# Substitutions in an antibody Fv modelled against a bacterial monooxygenase

The target is an antibiotic biosynthesis monooxygenase from a Porticoccaceae bacterium. The site is a largely polar patch of helical surface with an adjoining loop, and the binder is an antibody Fv of 220 residues. All structures and binding effects described here are predicted by computation rather than measured in a laboratory.

Target sequence: MSDAVHWTLEVSVNDGQLSTFKDLLNEMVSSTRSEYDTLIYEWYFNEDESICIINERYRDSRAAMMHLQAFGSFAERFMAAVTPTSFIVLGNPSTEVRDGLSGLNPRYLKLESGFSR

Starting design: VH: EVQLQESGPSLVKPSQTLSLTCSVTGDSKTYYAWSWIRKFPGNKLEYMGYIELSGEPYYHPSLKSRISITRDTSKNQYYLQLNSVTTEDTATYYCASHPGEVWGAGTTVTVSS VL: DIVLTQSPATLSVTPGDSVSLSCRASQSIIDSLHWYQQKSHESPRLLIKYAKYRASGIPSRFSGSGSGTDFTLSINSVETEDFGMYFCQQNDDRSTTFGGGTKLEIK

Folding the sequences together gives this model.
Amino acid sequence: MSDAVHWTLEVSVNDGQLSTFKDLLNEMVSSTRSEYDTLIYEWYFNEDESICIINERYRDSRAAMMHLQAFGSFAERFMAAVTPTSFIVLGNPSTEVRDGLSGLNPRYLKLESGFSR
Amino acid sequence: EVQLQESGPSLVKPSQTLSLTCSVTGDSKTYYAWSWIRKFPGNKLEYMGYIELSGEPYYHPSLKSRISITRDTSKNQYYLQLNSVTTEDTATYYCASHPGEVWGAGTTVTVSS
Amino acid sequence: DIVLTQSPATLSVTPGDSVSLSCRASQSIIDSLHWYQQKSHESPRLLIKYAKYRASGIPSRFSGSGSGTDFTLSINSVETEDFGMYFCQQNDDRSTTFGGGTKLEIK
């Protein structure tokens, strides 16, 4: 999967927003499950649920762009609930993907070696 | 708000190709694929296929030998071709945002001699 | 193909009744199940997405439940404007199958 695009977004949950954020993430997971070329979509909390890490993998840049379009309907609610703290993008995303992610100030890293099953 | 409108012939002869156009107007930027769906006499719905923003189509296996879905991004239009039609293809044809959040008004197509 | 079986085929009710419409999938579709209403001479209207989330503008008397293979659309206190066809749809796979429909008619 040399064309795969993978990213990890870390957010802090804004004060008083945890219940709203959990309801939102469940809706986003249901919506994203229908994206047939989104390969990984996992949400992780630390113990006090103040920090969430979202782990996402796309078959290629086309699949990533489809997710970014679908995310548009959630974006306002998402950004109201959390504050991004770290964003790491892995692979060789297209120019269109890079443009769509630029507002989150990502660090881009290329695959050196490895595999996924 | 987004609006969809189907256009094309209302009568097609057997063995001909049915060609329909879906015109999309308004704010469509949150929709990532567009589908064609038809309703037969007797109130049965059939999902025919969709096309992604990339131009990649999906066709239901029952139609894959006869169907083509294409697009013109400059016109924001999506096209259905169904080859070799029979009277069993008589239906109301809809375009919709995939999987079905926004629908066109539909266009009734009769296949008859 | 994933087959969706809706029951009953027809449901006759008096306004004010509460009703449940069933959709059963031939294999697990997790929560990838949507409900539509279609009134005479209208296009289908999305009611419920992902088994339980009401679409924008849908009255709270409509609710959805279920997961896996068994799904229910509930209408609390049916109104005369609610009669028509009701369809379930799955999009767990690309075939995006519809059920055969339930006709809700006012007795």

Numbering is sequential along each chain and follows no antibody scheme. Binder residues are marked VH or VL, and unmarked residues belong to the target.

In the starting design, VL covers the helical residues Glu27, Ser30, Ser31 and Arg33 and the loop residues Tyr36 and Asp37. VH faces another helical stretch, comprising Arg62, Met66, Gln69 and Ala70. Each substitution is made on the best design so far and compared with it.

## 1. VH A33L

Under VH A33L, the interface with the target is predicted to become stronger. The alanine in CDR-H1 has no stable contact with the target, whereas leucine reaches Met66 and packs against it. Methionine offers a flexible, nonpolar surface well suited to a branched aliphatic side chain, so the gain probably comes from added hydrophobic burial. The substitution is carried forward.

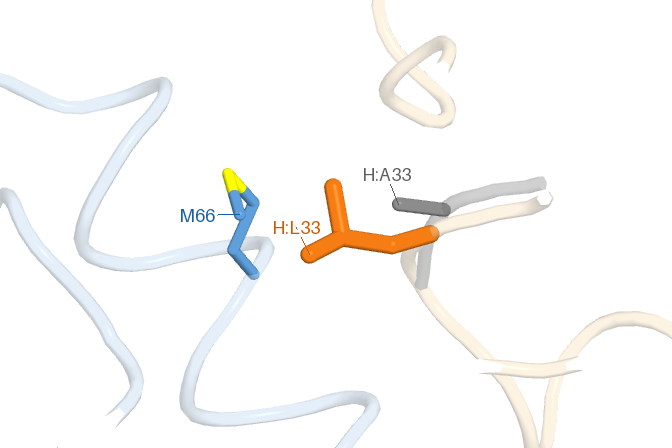
VH A33L beside Met66, with the old side chain in gray, the new one in orange and the target in blue. Each close-up shows one of several predicted models, with close polar atoms joined by dashes; only those that persist from model to model count as bonds in the text.

## 2. VL D92E

With VL D92E in place, the binder is expected to hold the target about as before. The CDR-L3 aspartate only grazes Tyr36, and the longer glutamate grazes both Tyr36 and Arg33 without forming a salt bridge. Elsewhere, VH Leu53 loses its packing against Gln69. Merely bringing an acid near Arg33 seems to add little, and VL Asp92 is kept.

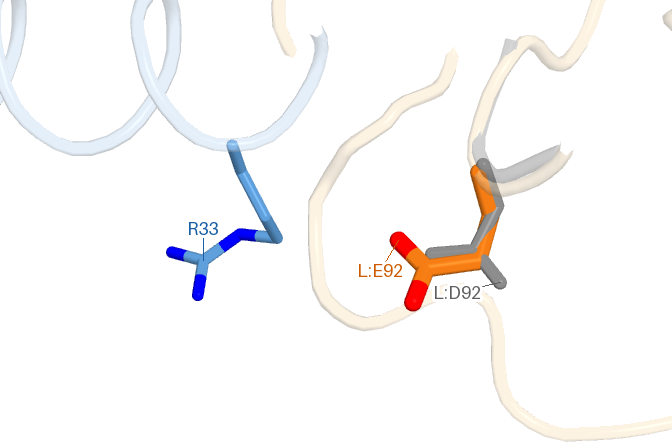
VL D92E, shown with target Arg33.

## 3. VL T96V

In this model, VL T96V appears to leave the binder no better or worse at binding the target. Valine has the shape of threonine with a methyl in place of the hydroxyl, and either CDR-L3 residue makes only marginal contact with Tyr36. VH Tyr50 gains packing against Tyr36, while the contact of VH Leu53 with Gln69 and the salt bridge from VL Lys49 to Glu27 disappear. These shifts may cancel or may each be minor. The substitution is not retained.

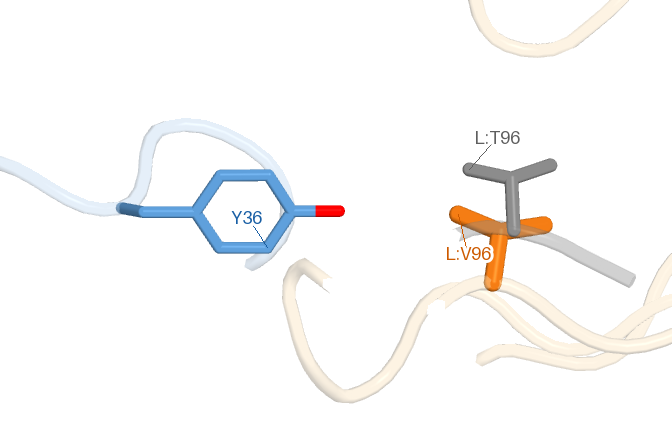
VL T96V, shown with target Tyr36.

## 4. VH L53Y

In terms of predicted binding, VH L53Y puts the binder on par with the best design so far. Leucine at this CDR-H2 position rests against Gln69, and tyrosine does the same. The larger ring and its hydroxyl find no additional partner, which plausibly explains the unchanged result. VH Leu53 stays.

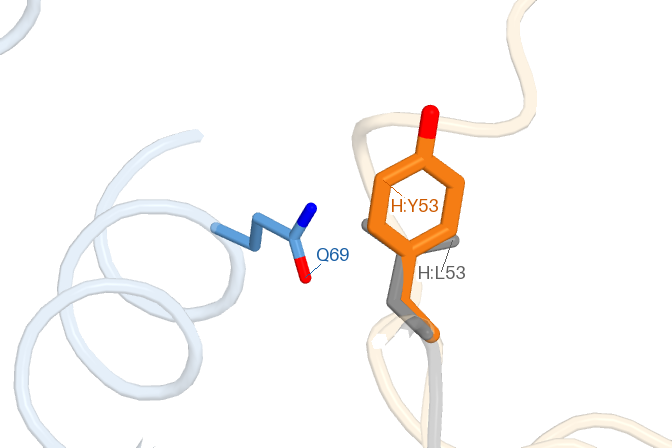
VH L53Y, shown with target Gln69.

## 5. VH E52Q

For mutant VH E52Q, computed target binding is greatly diminished. The CDR-H2 glutamate forms a salt bridge with Arg62 and lies against Met66, although it also sits near the like charge of Asp37. With glutamine, the binder cannot be placed reliably on the target. Because the amide keeps the size and removes the charge, the attraction to Arg62 likely outweighs any repulsion from Asp37. VH Glu52 is kept.

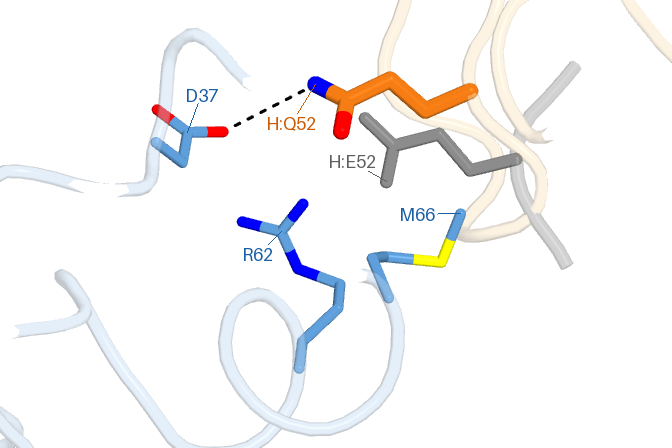
VH E52Q, shown with target Asp37, Arg62 and Met66.

## 6. VH P99L

Under VH P99L, the modelled interface becomes stronger. Neither proline nor leucine at this CDR-H3 position touches the target consistently, so direct contacts do not explain the gain. Replacing proline frees the backbone and might let the loop settle more favorably, but this is conjecture. The substitution is carried forward alongside VH A33L.

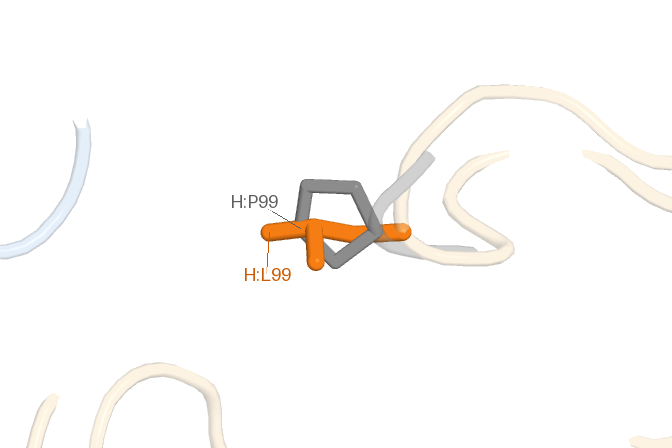
VH P99L, with no target residue near enough to be drawn.

## 7. VH H98L

Once VH H98L is introduced, the binder is predicted to bind far more loosely. In the best design so far, this CDR-H3 histidine forms a hydrogen bond with Ser34. The leucine variant yields no dependable arrangement of the complex. Leucine cannot pair with a serine hydroxyl, and the imidazole may also help shape the loop, so the loss may extend beyond the bond itself. The histidine is retained.

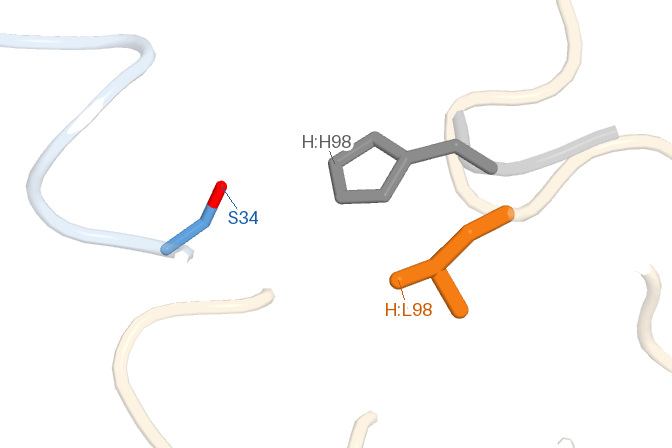
VH H98L laid onto the earlier design's pose, with target Ser34.

## 8. VL Y50K

In this model, VL Y50K appears to leave the binder much worse at binding the target. The CDR-L2 tyrosine lies across Ser30 and Ser31 and hydrogen-bonds to Ser34, whereas the position of the lysine variant on the target is uncertain. Small serines let a flat ring approach the helix closely. A flexible lysine probably cannot reproduce that fit, and its charge may be unwelcome near Arg33. The substitution is dropped.

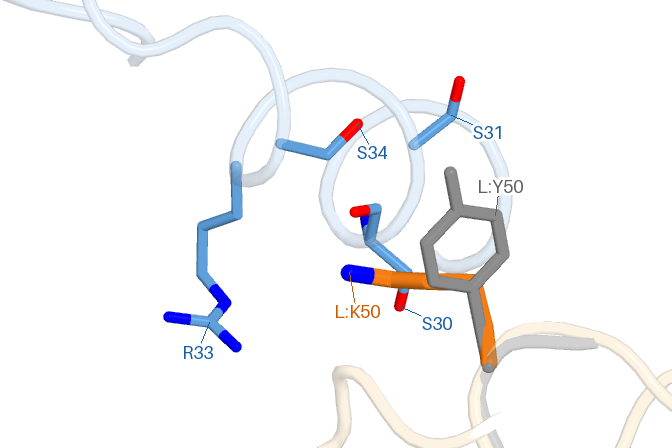
VL Y50K laid onto the earlier design's pose, with target Ser30, Ser31, Arg33 and Ser34.

## 9. VL S32I

In terms of expected binding, VL S32I makes the binder far inferior to the best design so far. The CDR-L1 serine only brushes Arg33, yet with isoleucine no well-defined complex emerges. The loss of so faint a contact hardly accounts for this. A bulky, branched side chain may instead crowd the interface or displace the neighboring VL Asp31, which pairs with Arg33. VL Ser32 stays.

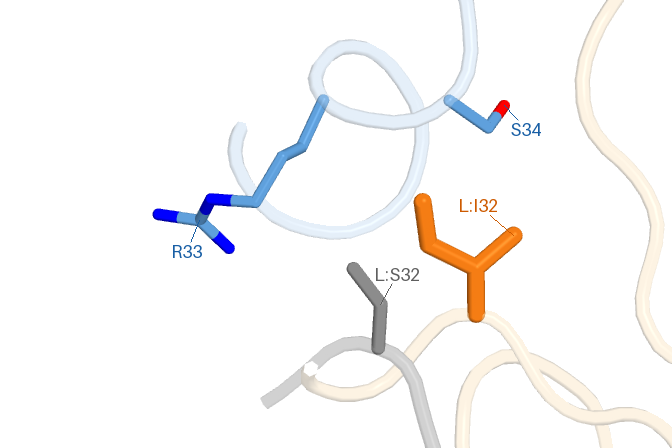
VL S32I, shown with target Arg33 and Ser34.

## 10. VH Y50S

For mutant VH Y50S, predicted target binding is enhanced. This CDR-H2 tyrosine makes only glancing contact with Tyr36, and serine has no persistent target contact, so no new interaction explains the improvement. One possibility is that removing the ring gives nearby side chains room to settle around the target loop. The substitution joins VH A33L+P99L in the best design so far.

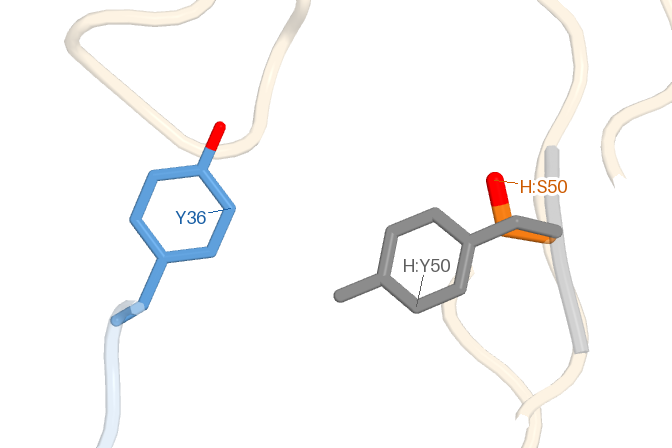
VH Y50S, shown with target Tyr36.

## 11. VL R94I

Under VL R94I, the interface is predicted to become much weaker. The CDR-L3 arginine packs against Tyr36 and forms a salt bridge with Asp37, and isoleucine preserves only the packing. The hydrogen bond from VL Tyr50 to Ser34 and the backbone hydrogen bond from VL Asn91 to Tyr36 are also lost.

VH His98 regains its bond to Ser34 and VL Lys49 its salt bridge to Glu27, but these do not compensate. The target loop thus seems to need a positive partner for Asp37 as well as nonpolar cover for Tyr36. VL Arg94 is kept.

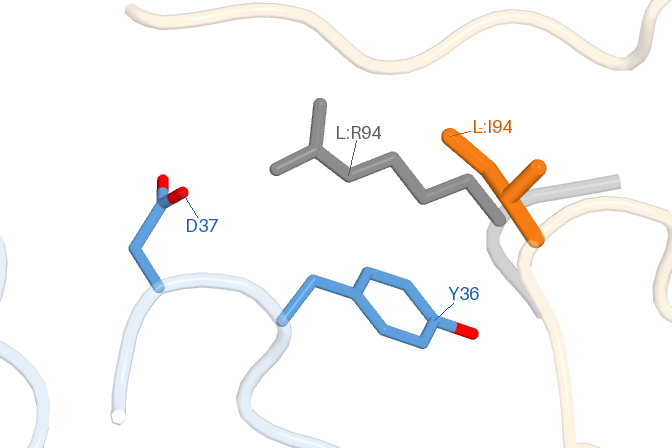
VL R94I, shown with target Tyr36 and Asp37.

## 12. VL Y53G

With VL Y53G in place, the binder is expected to hold the target far more loosely. The CDR-L2 tyrosine lies against Glu27 and hydrogen-bonds to its backbone. The glycine variant has no trustworthy binding geometry. Removing the side chain eliminates the means for these interactions and may also make the loop more flexible. The substitution is discarded.

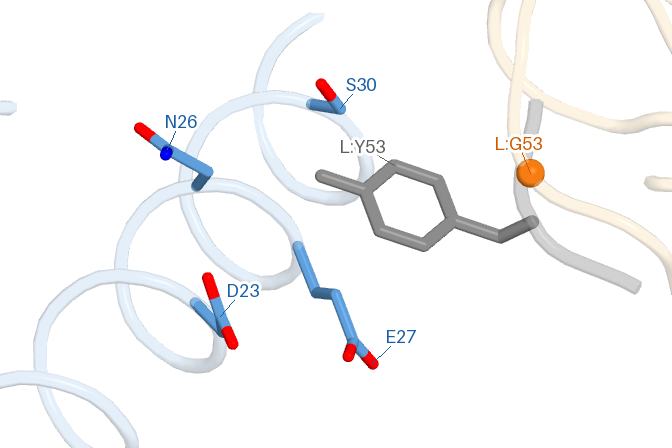
VL Y53G, shown with target Asp23, Asn26, Glu27 and Ser30.

## 13. VL Y50F

In this model, VL Y50F appears to leave target binding about the same. Phenylalanine keeps the packing against Ser30 and Ser31 but lacks the hydroxyl that bonds to Ser34. Together with the lysine result in design 8, this suggests that the aromatic ring matters at this position and the hydrogen bond is dispensable. With no clear gain, VL Tyr50 remains.

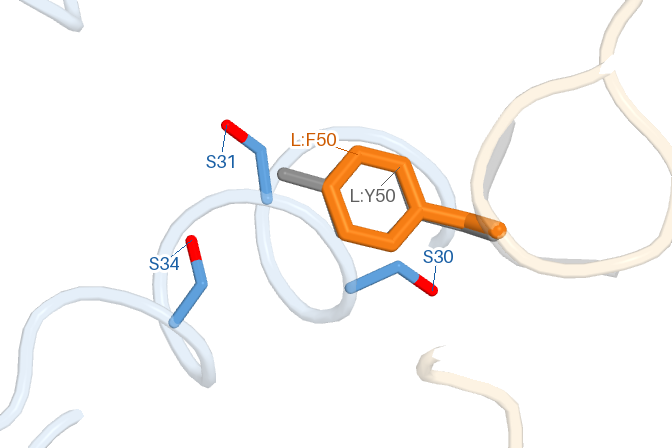
VL Y50F, shown with target Ser30, Ser31 and Ser34.

## 14. VL Y53N

In terms of computed binding, VL Y53N makes the binder inferior to the best design so far. The packing and backbone hydrogen bond at Glu27 give way to no lasting target contact, and VL Tyr50 loses its bond to Ser34. Asparagine can donate hydrogen bonds but is presumably too short to stand in for tyrosine. The penalty is smaller than with glycine, perhaps because a side chain still restrains the loop. VL Tyr53 is kept.

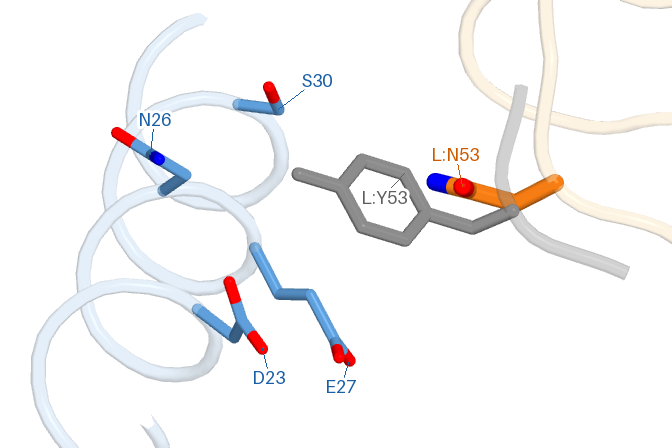
VL Y53N, shown with target Asp23, Asn26, Glu27 and Ser30.

## 15. VL D31T

For mutant VL D31T, modelled target binding is sharply diminished. The CDR-L1 aspartate hydrogen-bonds to Ser30 and forms a salt bridge with Arg33. Threonine maintains the bond to Ser30 but, being neutral, loses the salt bridge. Charge pairing with Arg33 is therefore the likely main contribution of this position, and VL Asp31 is retained.

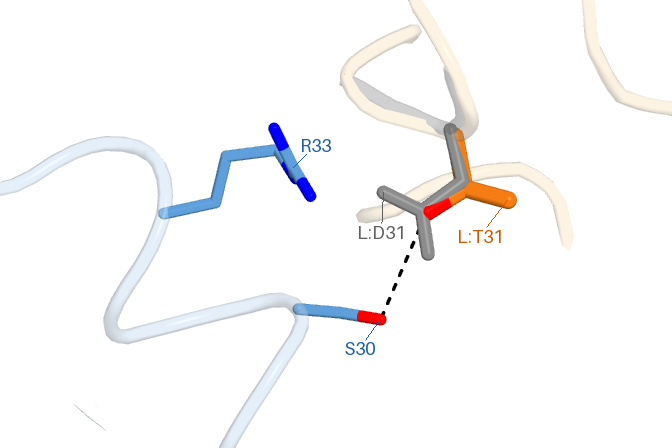
VL D31T, shown with target Ser30 and Arg33.

## Final design and interface requirements

The best design overall is design 10, VH A33L+Y50S+P99L with VL unchanged. It is predicted to bind far better than the starting design, and its interface is modelled with moderate confidence.

Final design: VH: EVQLQESGPSLVKPSQTLSLTCSVTGDSKTYYLWSWIRKFPGNKLEYMGSIELSGEPYYHPSLKSRISITRDTSKNQYYLQLNSVTTEDTATYYCASHLGEVWGAGTTVTVSS VL: DIVLTQSPATLSVTPGDSVSLSCRASQSIIDSLHWYQQKSHESPRLLIKYAKYRASGIPSRFSGSGSGTDFTLSINSVETEDFGMYFCQQNDDRSTTFGGGTKLEIK

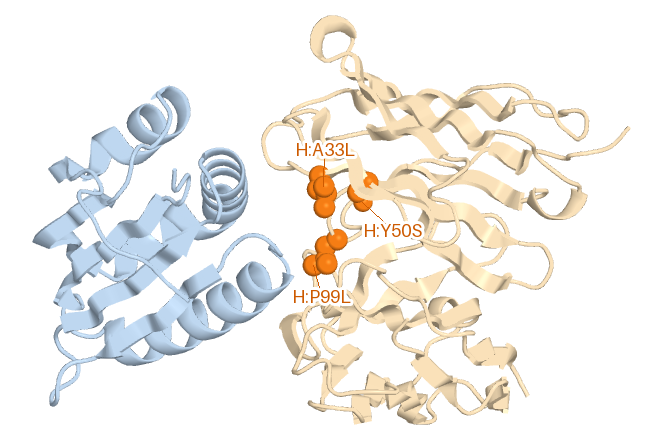
The whole final complex, with the target in pale blue, the binder in pale orange and the side chains of VH A33L+Y50S+P99L as orange spheres.

The predictions favor a binder that complements the charges of the site: acids at VH 52 for Arg62 and at VL 31 for Arg33, and arginine at VL 94 for Asp37. The neutral replacement tried at each carries a large predicted cost. VH Glu56 also pairs with Arg62, VH Tyr32 covers Met66, Gln69 and Ala70, and VL Asn91 and VL Asp93 make backbone hydrogen bonds to Tyr36, although these positions are untested.

Against the helices, the predictions favor an aromatic ring at VL 50 over Ser30 and Ser31, tyrosine at VL 53 against Glu27, and leucine at VH 33 against Met66. They also prefer serine at VH 50, histidine at VH 98 and leucine at VH 99, none of which holds a steady target contact in the final model. The changes tried at VL 92, VL 96 and VH 53 make little difference. What the predictions advise against is neutralizing VH Glu52, VL Asp31 or VL Arg94, removing the CDR-L2 rings, or placing a bulky aliphatic side chain at VL 32 or VH 98.